Client: A phenylalanine on one strand of proteasome assembly chaperone 3 stands out in this site, among many leucines and valines. That protein is the target, and the binder is a nanobody.

Target: MAASPIVPSKRREEAVRGVRTEVVCTAFSNSILVVVTQYGKMGTLVYVDPDTVGDNIGRPSLSTKVLLGKDEPLVHVCAKNLVAFVSQEAGNKPVLLAMALKDKTMEGIQALREVIRSCQVW

Starting nanobody: QLQLVESGGGLVQPGGSLRLSCEASGFTVSSAFMGWYRQAPGKQRELVAMINSSGETIYADSVKGRFTISRDNAKNTVYLQMNSLRPEDTAIYYCAALRISGKGGPLYWGKGTPVTVSS

Structure prediction before any mutation:
């Protein structure tokens, strides 16, 4: 039995609003893995699950579950804002998000989304 | 110099069990998210199980209740205990590491260990 080929993955490291940032996106058949770190550590692991199937008209929503790390309201807000577009564009796949953020401002999150988009593998 | 070496794969009948091992060198398994992924021929690689630095675990729905990931820090080894195996579990199983480092670390893969579940 021959091994199948490459797991799609992209990585970017850059300063985002003055903060050293690394992003890795990897595509799997049952999920997208997104890693965003501004500390060089994973920090928190959040499972971001699209809870809308079919025609839930007008109100797409995501559920979030902190699988590892401290479960605080800000973690859920950051996770949704960072990767909602990933889940949607990947065909409503769940996203496994590992994050360790320094900059949790609206501007910081928006800048991080642009880096995640530059690592698109979906 | 980082290396992940999987072992324990083989041919097994449906309903049987196997234990996979992943020995790491060049880093400490307790400092990373460690995981098992699998890839069947012609299919995309999929998550099976992960264990974090504090020992917490997650599993793909398809293996919950049948597979258990564990870690032995003294041996720098991660295990996947696979029970109640089904033909659908046939795949090459890869150990993976997401290392925690100053740069956040890349995703590393072992070479894989094949598992075939067949009558």
């Amino acid at each position: 039995m021959a091994a199948s080929p490459i797991v799609p993955s992209k990585r970017r490291e850059e300063a985002v609003r003055g903060v050293r940032t690394e992003v890795v996106c990897t595509a799997f058949s049952n999920s997208i893995l997104v890693v965003v770190t501004q500390y060089g550590k994973m920090g928190t692991l959040v499972y971001v699950d699209p809870d809308t199937v079919g025609d839930n008209i007008g109100r797409p929503s995501l559920s979030t579950k902190v699988l590892l790390g401290k479960d605080e309201p800000l973690v859920h807000v950051c996770a949704k804002n960072l990767v909602a577009f990933v889940s949607q564009e990947a065909g409503n796949k769940p996203v496994l998000l590992a994050m360790a953020l320094k900059d949790k401002t609206m501007e910081g999150i928006q800048a991080l989304r642009e880096v995640i988009r530059s690592c698109q593998v979906w | 110099q980082l290396q992940l070496v999987e072992s324990g794969g083989g041919l097994v009948q449906p309903g049987g069990s196997l234990r996979l091992s992943c020995e790491a060198s060049g880093f400490t398994v307790s400092s990373a998210f460690m995981g098992w992924y699998r890839q069947a021929p012609g299919k995309q690689r999929e998550l099976v199980a992960m264990i974090n630095s504090s020992g917490e675990t997650i599993y793909a729905d398809s293996v919950k209740g049948r597979f258990t990931i564990s870690r032995d820090n003294a041996k720098n080894t991660v295990y996947l205990q696979m029970n109640s195996l089904r033909p659908e579990d046939t795949a090459i199983y890869y150990c993976a590491a997401l290392r925690i480092s100053g740069k956040g670390g890349p995703l590393y893969w072992g070479k894989g260990t094949p598992v075939t579940v067949s009558s």

Consultant: That is target Phe28, with each chain numbered sequentially. The nanobody's framework residues Tyr37, Arg45 and Trp109 gather around it, while its CDR loops cover other hydrophobic residues. Every structure and binding outcome here comes from computation, not experiment. Each trial is compared with the template, the best design so far.

Client: What does Leu98→Ile/Ile100→Thr do in the nanobody's CDR3?

Consultant: The modelled interaction gets much weaker. In the template, Leu98 rests on target Val35, and Ile100 on target Lys41 and Met42. The variant cannot be placed reliably. Reshaping one hydrophobic side chain and making the other smaller and polar may spoil the fit, but neither mutation can be blamed alone.

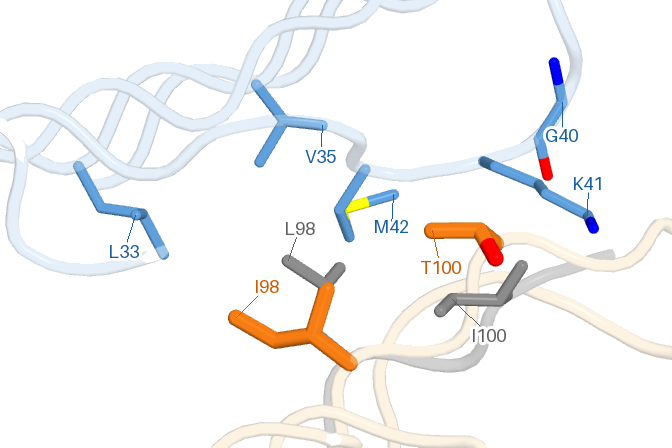
Leu98→Ile/Ile100→Thr is overlaid on the template's pose, with old side chains gray, new ones orange and target residues, including Val35, Lys41 and Met42, blue. Only one of the repeated predictions is pictured each time, with dashes for its possible hydrogen bonds; a bond that most other predictions lack is treated as absent in the text.

Client: And Ala32→Leu, in CDR1?

Consultant: It is predicted to boost binding greatly, and this variant becomes the template. Neither side chain touches the target steadily, so direct contact does not explain the gain. The nanobody shifts, however: its Phe33 and Asn52 reach target Leu67, and its Glu56 meets target Lys65. Meanwhile, Phe33 leaves target Leu68 and Leu98 leaves target Val35. The larger side chain may act by changing how the loops sit.

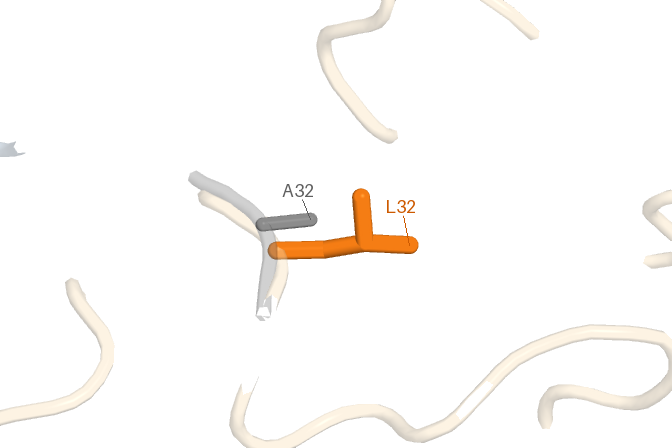
Ala32→Leu is shown with the old nanobody laid onto the new pose and no target residue near enough to draw.

Client: How does Leu98→Lys fare on that template?

Consultant: Predicted affinity is far lower. Leu98 now lies among target Leu33, Met42 and Leu45, whereas the lysine variant has no dependable pose. Burying a charge among those nonpolar side chains is probably costly.

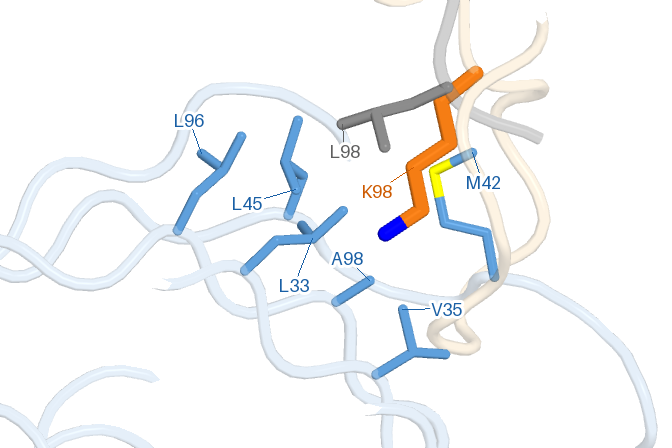
Leu98→Lys is overlaid on the template's pose, near target Leu33, Met42 and Leu45.

Client: What about Glu56→Ser/Gly105→Val, spanning CDR2 and CDR3?

Consultant: The predicted effect is positive, and both mutations join the template. Glu56 leans on target Lys65, while serine only grazes Lys65 and Leu67. Gly105 has no steady partner, but valine reaches target Ala98. Elsewhere, nanobody Phe33, Gln39 and Ile100 pick up target Leu68, Pro5 and Thr44, respectively, and nanobody Pro106 loses target Val24. Added hydrophobic surface at 105 could help, as could less bulk at 56, but this trial cannot separate them.

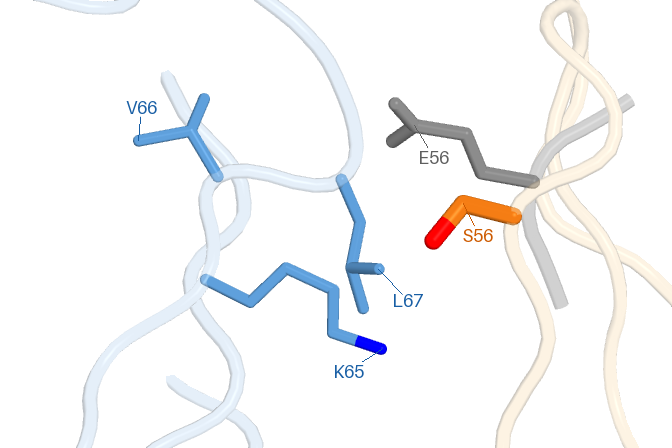
Glu56→Ser is shown beside target Lys65, Val66 and Leu67.

Client: What happens with Ser56→Trp?

Consultant: It is predicted to diminish binding sharply, so serine stays. Tryptophan lies against target Lys65 and Leu67, which serine hardly reaches, so the contacts alone do not explain the loss. Perhaps the large ring is awkward to accommodate there. More contact need not mean a better fit.

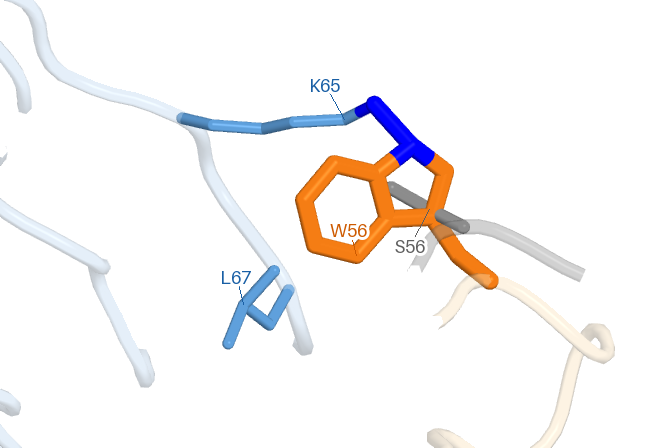
Ser56→Trp appears with target Lys65 and Leu67.

Client: And Gly104→Ser, in CDR3?

Consultant: Predicted affinity is essentially unchanged, and the template keeps glycine. Both residues merely brush target Thr37, so the added hydroxyl seems to find little to do.

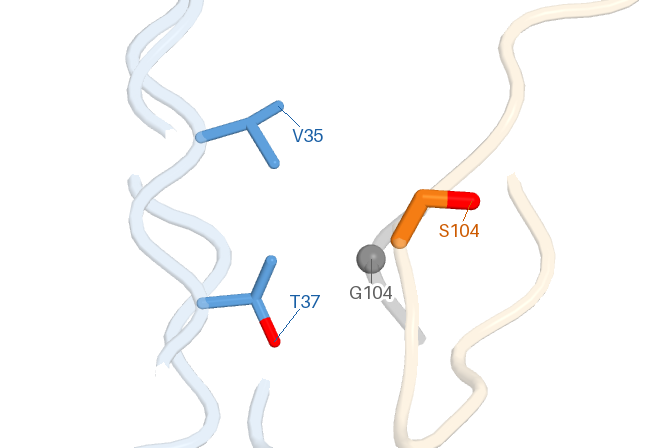
Gly104→Ser is shown near target Val35 and Thr37.

Client: What comes of Gly104→Gln/Leu107→Trp in that loop?

Consultant: The predicted effect is strongly negative. In the template, Gly104 skims target Thr37 and Leu107 sits against target Leu33; the variant has no trustworthy placement. Since position 104 tolerates serine, an oversized ring at 107 is the likelier cause, though the pair does not isolate it.

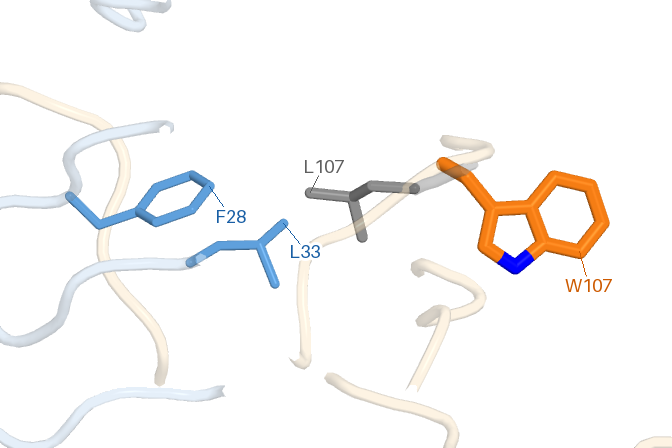
Leu107→Trp is overlaid on the template's pose, beside target Phe28 and Leu33.

Client: How about Asn52→Asp/Ile58→Trp, in CDR2?

Consultant: The modelled interaction becomes far weaker. Asn52 touches target Leu67 and hydrogen-bonds to its backbone, while Ile58 rests on target Tyr47. No reliable pose emerges for the variant. Aspartate adds a charge and lacks asparagine's side-chain hydrogen-bond donor, and tryptophan needs much more room than isoleucine. Either or both could be responsible.

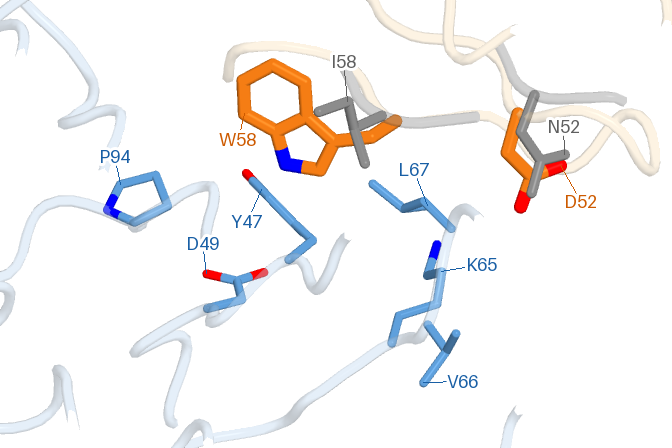
Asn52→Asp/Ile58→Trp is overlaid on the template's pose, near target Tyr47, Lys65 and Leu67.

Client: What does Leu98→Ser do in CDR3?

Consultant: Predicted affinity is much lower. Leu98 contacts target Leu45 in this template, and with serine the nanobody's placement is uncertain. Together with the lysine result, this suggests that the position needs hydrophobic bulk, which a short polar side chain cannot supply.

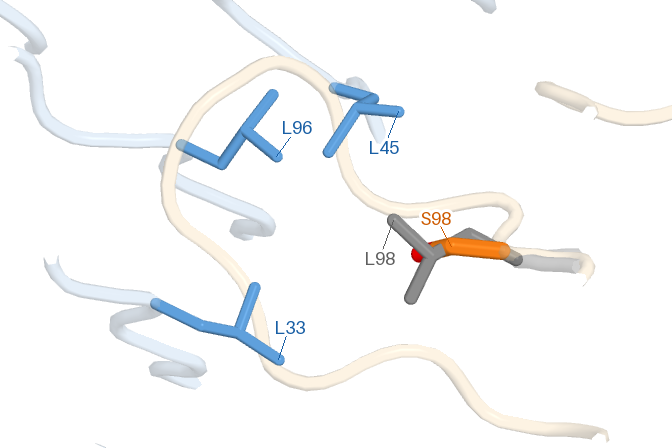
Leu98→Ser is overlaid on the template's pose, among target Leu33, Leu45 and Leu96.

Client: And Gly102→Asn, further along the loop?

Consultant: The predicted effect is neutral, so glycine remains. It lightly touches target Thr37, Tyr39, Gly40 and Ala100, and asparagine is just as loosely associated with target Tyr39, Gly40, Lys41 and Met42. Exchanging one set of glancing contacts for another apparently matters little.

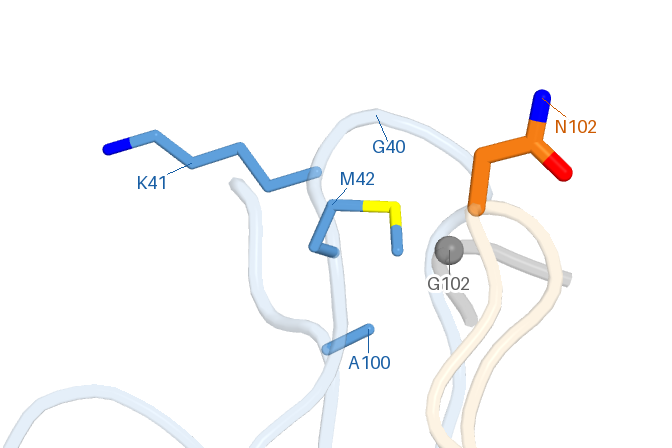
Gly102→Asn appears with target Gly40, Lys41, Met42 and Ala100.

Client: How does Leu107→Tyr compare with the template?

Consultant: It is predicted to diminish binding substantially. Tyrosine keeps leucine's contact with target Leu33 and adds target Phe28, but the nanobody moves. Its Leu98 and Ile100 gain target Met42, while Ile100 loses target Leu45 and Val105 loses target Ala98. The ring may push CDR3 out of a better arrangement.

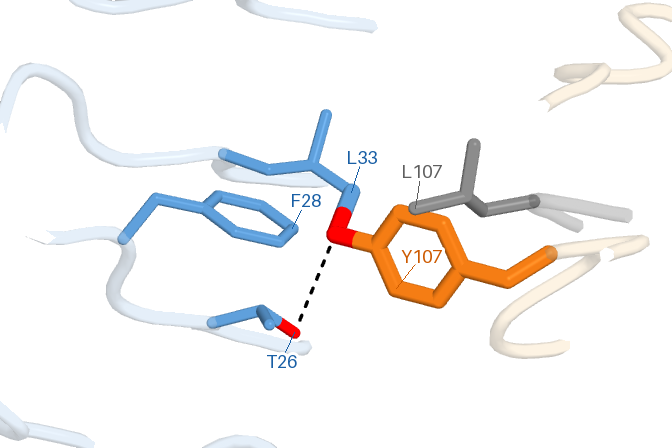
Leu107→Tyr is shown beside target Thr26, Phe28 and Leu33.

Client: What about Ile58→Met, in CDR2?

Consultant: The modelled interaction gets a great deal weaker. Both side chains meet target Tyr47, and the contact lost is elsewhere, between nanobody Phe33 and target Leu68. That hardly explains so large a drop, though branched isoleucine may hold this region more firmly than flexible methionine.

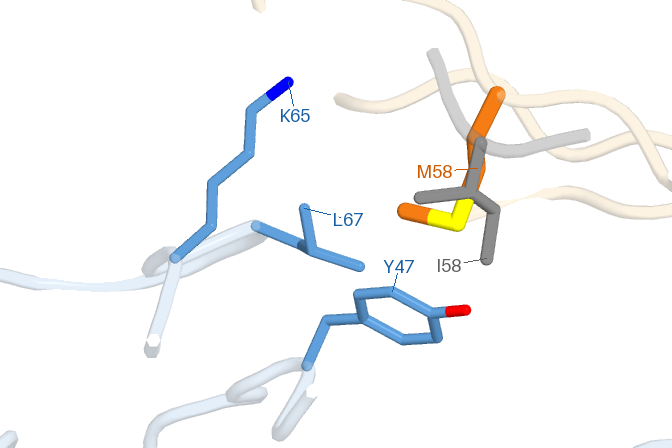
Ile58→Met appears with target Tyr47, Lys65 and Leu67.

Client: What is the outcome of Gly104→Arg?

Consultant: Predicted binding stays about level, and the mutation is not carried forward. Where glycine only grazes target Thr37, arginine forms a salt bridge with target Glu22, and nanobody Lys103 gains a backbone hydrogen bond to Thr37. The cost of ordering a long side chain and stripping water from the charges may cancel the benefit.

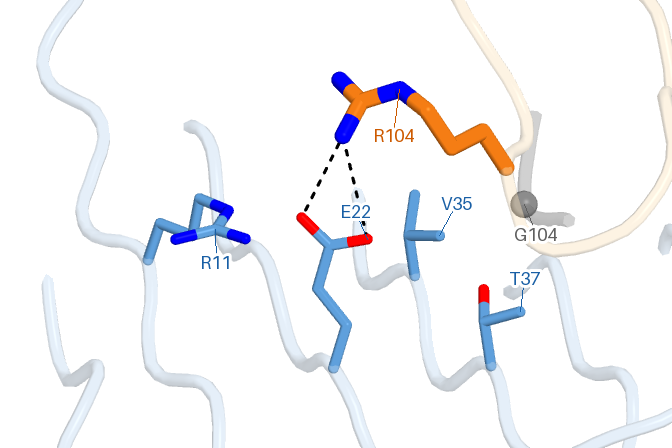
Gly104→Arg is shown with target Arg11, Glu22, Val35 and Thr37.

Client: And Leu107→Asp?

Consultant: Its predicted effect is heavily negative. Leucine lies against target Leu33, whereas the aspartate variant settles into no convincing pose. A carboxylate is probably a poor partner for that nonpolar surface. Given the tyrosine result, both shape and hydrophobicity seem to count here.

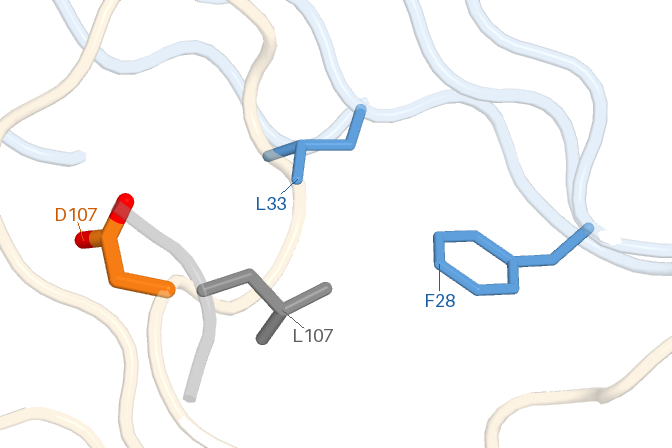
Leu107→Asp is overlaid on the template's pose, next to target Phe28 and Leu33.

Client: What does Asn52→Thr do in CDR2?

Consultant: The modelled interaction gets stronger, and threonine enters the template. Like asparagine, it touches target Leu67 and hydrogen-bonds to its backbone, but the pose adjusts. Nanobody Leu32 now reaches target Leu68, Met50 meets target Leu67, and Ser54 adds a hydrogen bond to that residue's backbone. In exchange, nanobody Phe33 loses both those leucines, and Leu98 loses target Leu45. The shorter, branched side chain may let CDR2 settle more snugly along the strand.

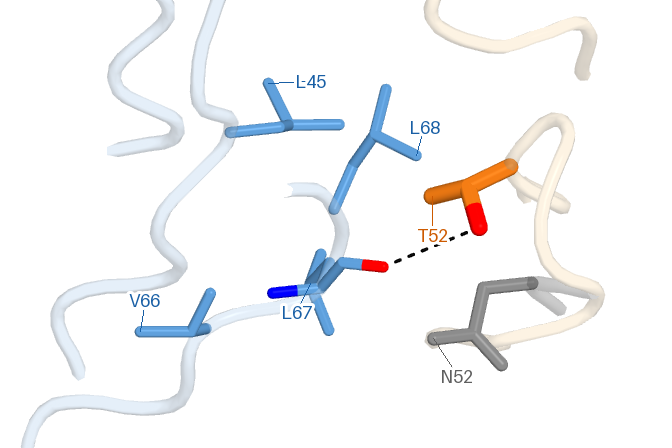
Asn52→Thr appears with target Leu45, Val66, Leu67 and Leu68.

Client: How does Val105→Ala fare in CDR3?

Consultant: Predicted affinity is about the same, and valine stays. In this pose it rests on target Val35 and Thr37, while alanine only brushes target Glu22 and Val35. Valine's extra packing therefore seems dispensable in this template.

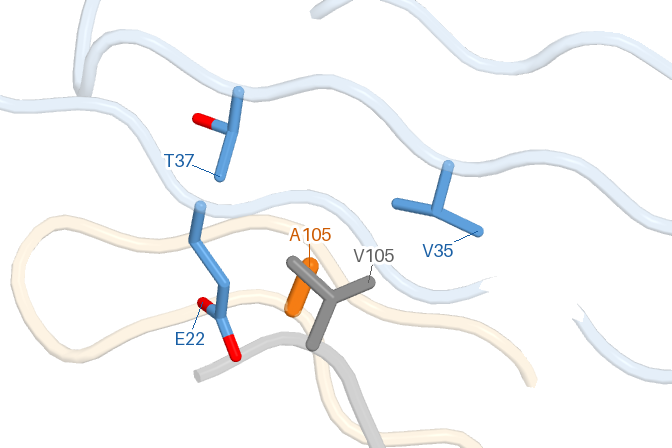
Val105→Ala is shown near target Glu22, Val35 and Thr37.

Client: Which design ranks highest overall?

Consultant: The one carrying Ala32→Leu/Asn52→Thr/Glu56→Ser/Gly105→Val. Its predicted affinity is far higher than the starting nanobody's, and its interface is modelled with confidence.

Its sequence is: QLQLVESGGGLVQPGGSLRLSCEASGFTVSSLFMGWYRQAPGKQRELVAMITSSGSTIYADSVKGRFTISRDNAKNTVYLQMNSLRPEDTAIYYCAALRISGKGVPLYWGKGTPVTVSS

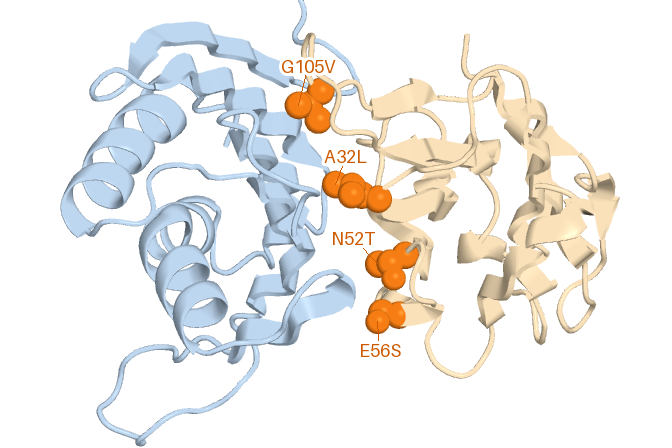
The whole final complex shows the target in pale blue and the nanobody in pale orange, with side chains that differ from the start as orange spheres.

Client: So what does this target want from a binder?

Consultant: The predictions favor closely fitted hydrophobic side chains over its strands. Nanobody Tyr37, Arg45 and Trp109 surround target Phe28, although no trial varies them. In CDR3, leucine is preferred at 98 and 107, against target Val35 and Leu33, with Ile100 also on Val35. In CDR1, leucine is favored over alanine at 32, near target Leu68, while Phe33 covers target Leu45 and Leu96.

In CDR2, the favored arrangement has small hydroxyl residues, Thr52, Ser54 and Ser56, hydrogen-bonding to the backbone of target Leu67, with Ile58 against target Tyr47. Nanobody positions 102, 104 and 105 tolerate the single mutations tried, but even a new salt bridge brings no predicted gain. The predictions argue against charged or small polar residues at 98, a negative charge or aromatic ring at 107, tryptophan at 56 and methionine at 58.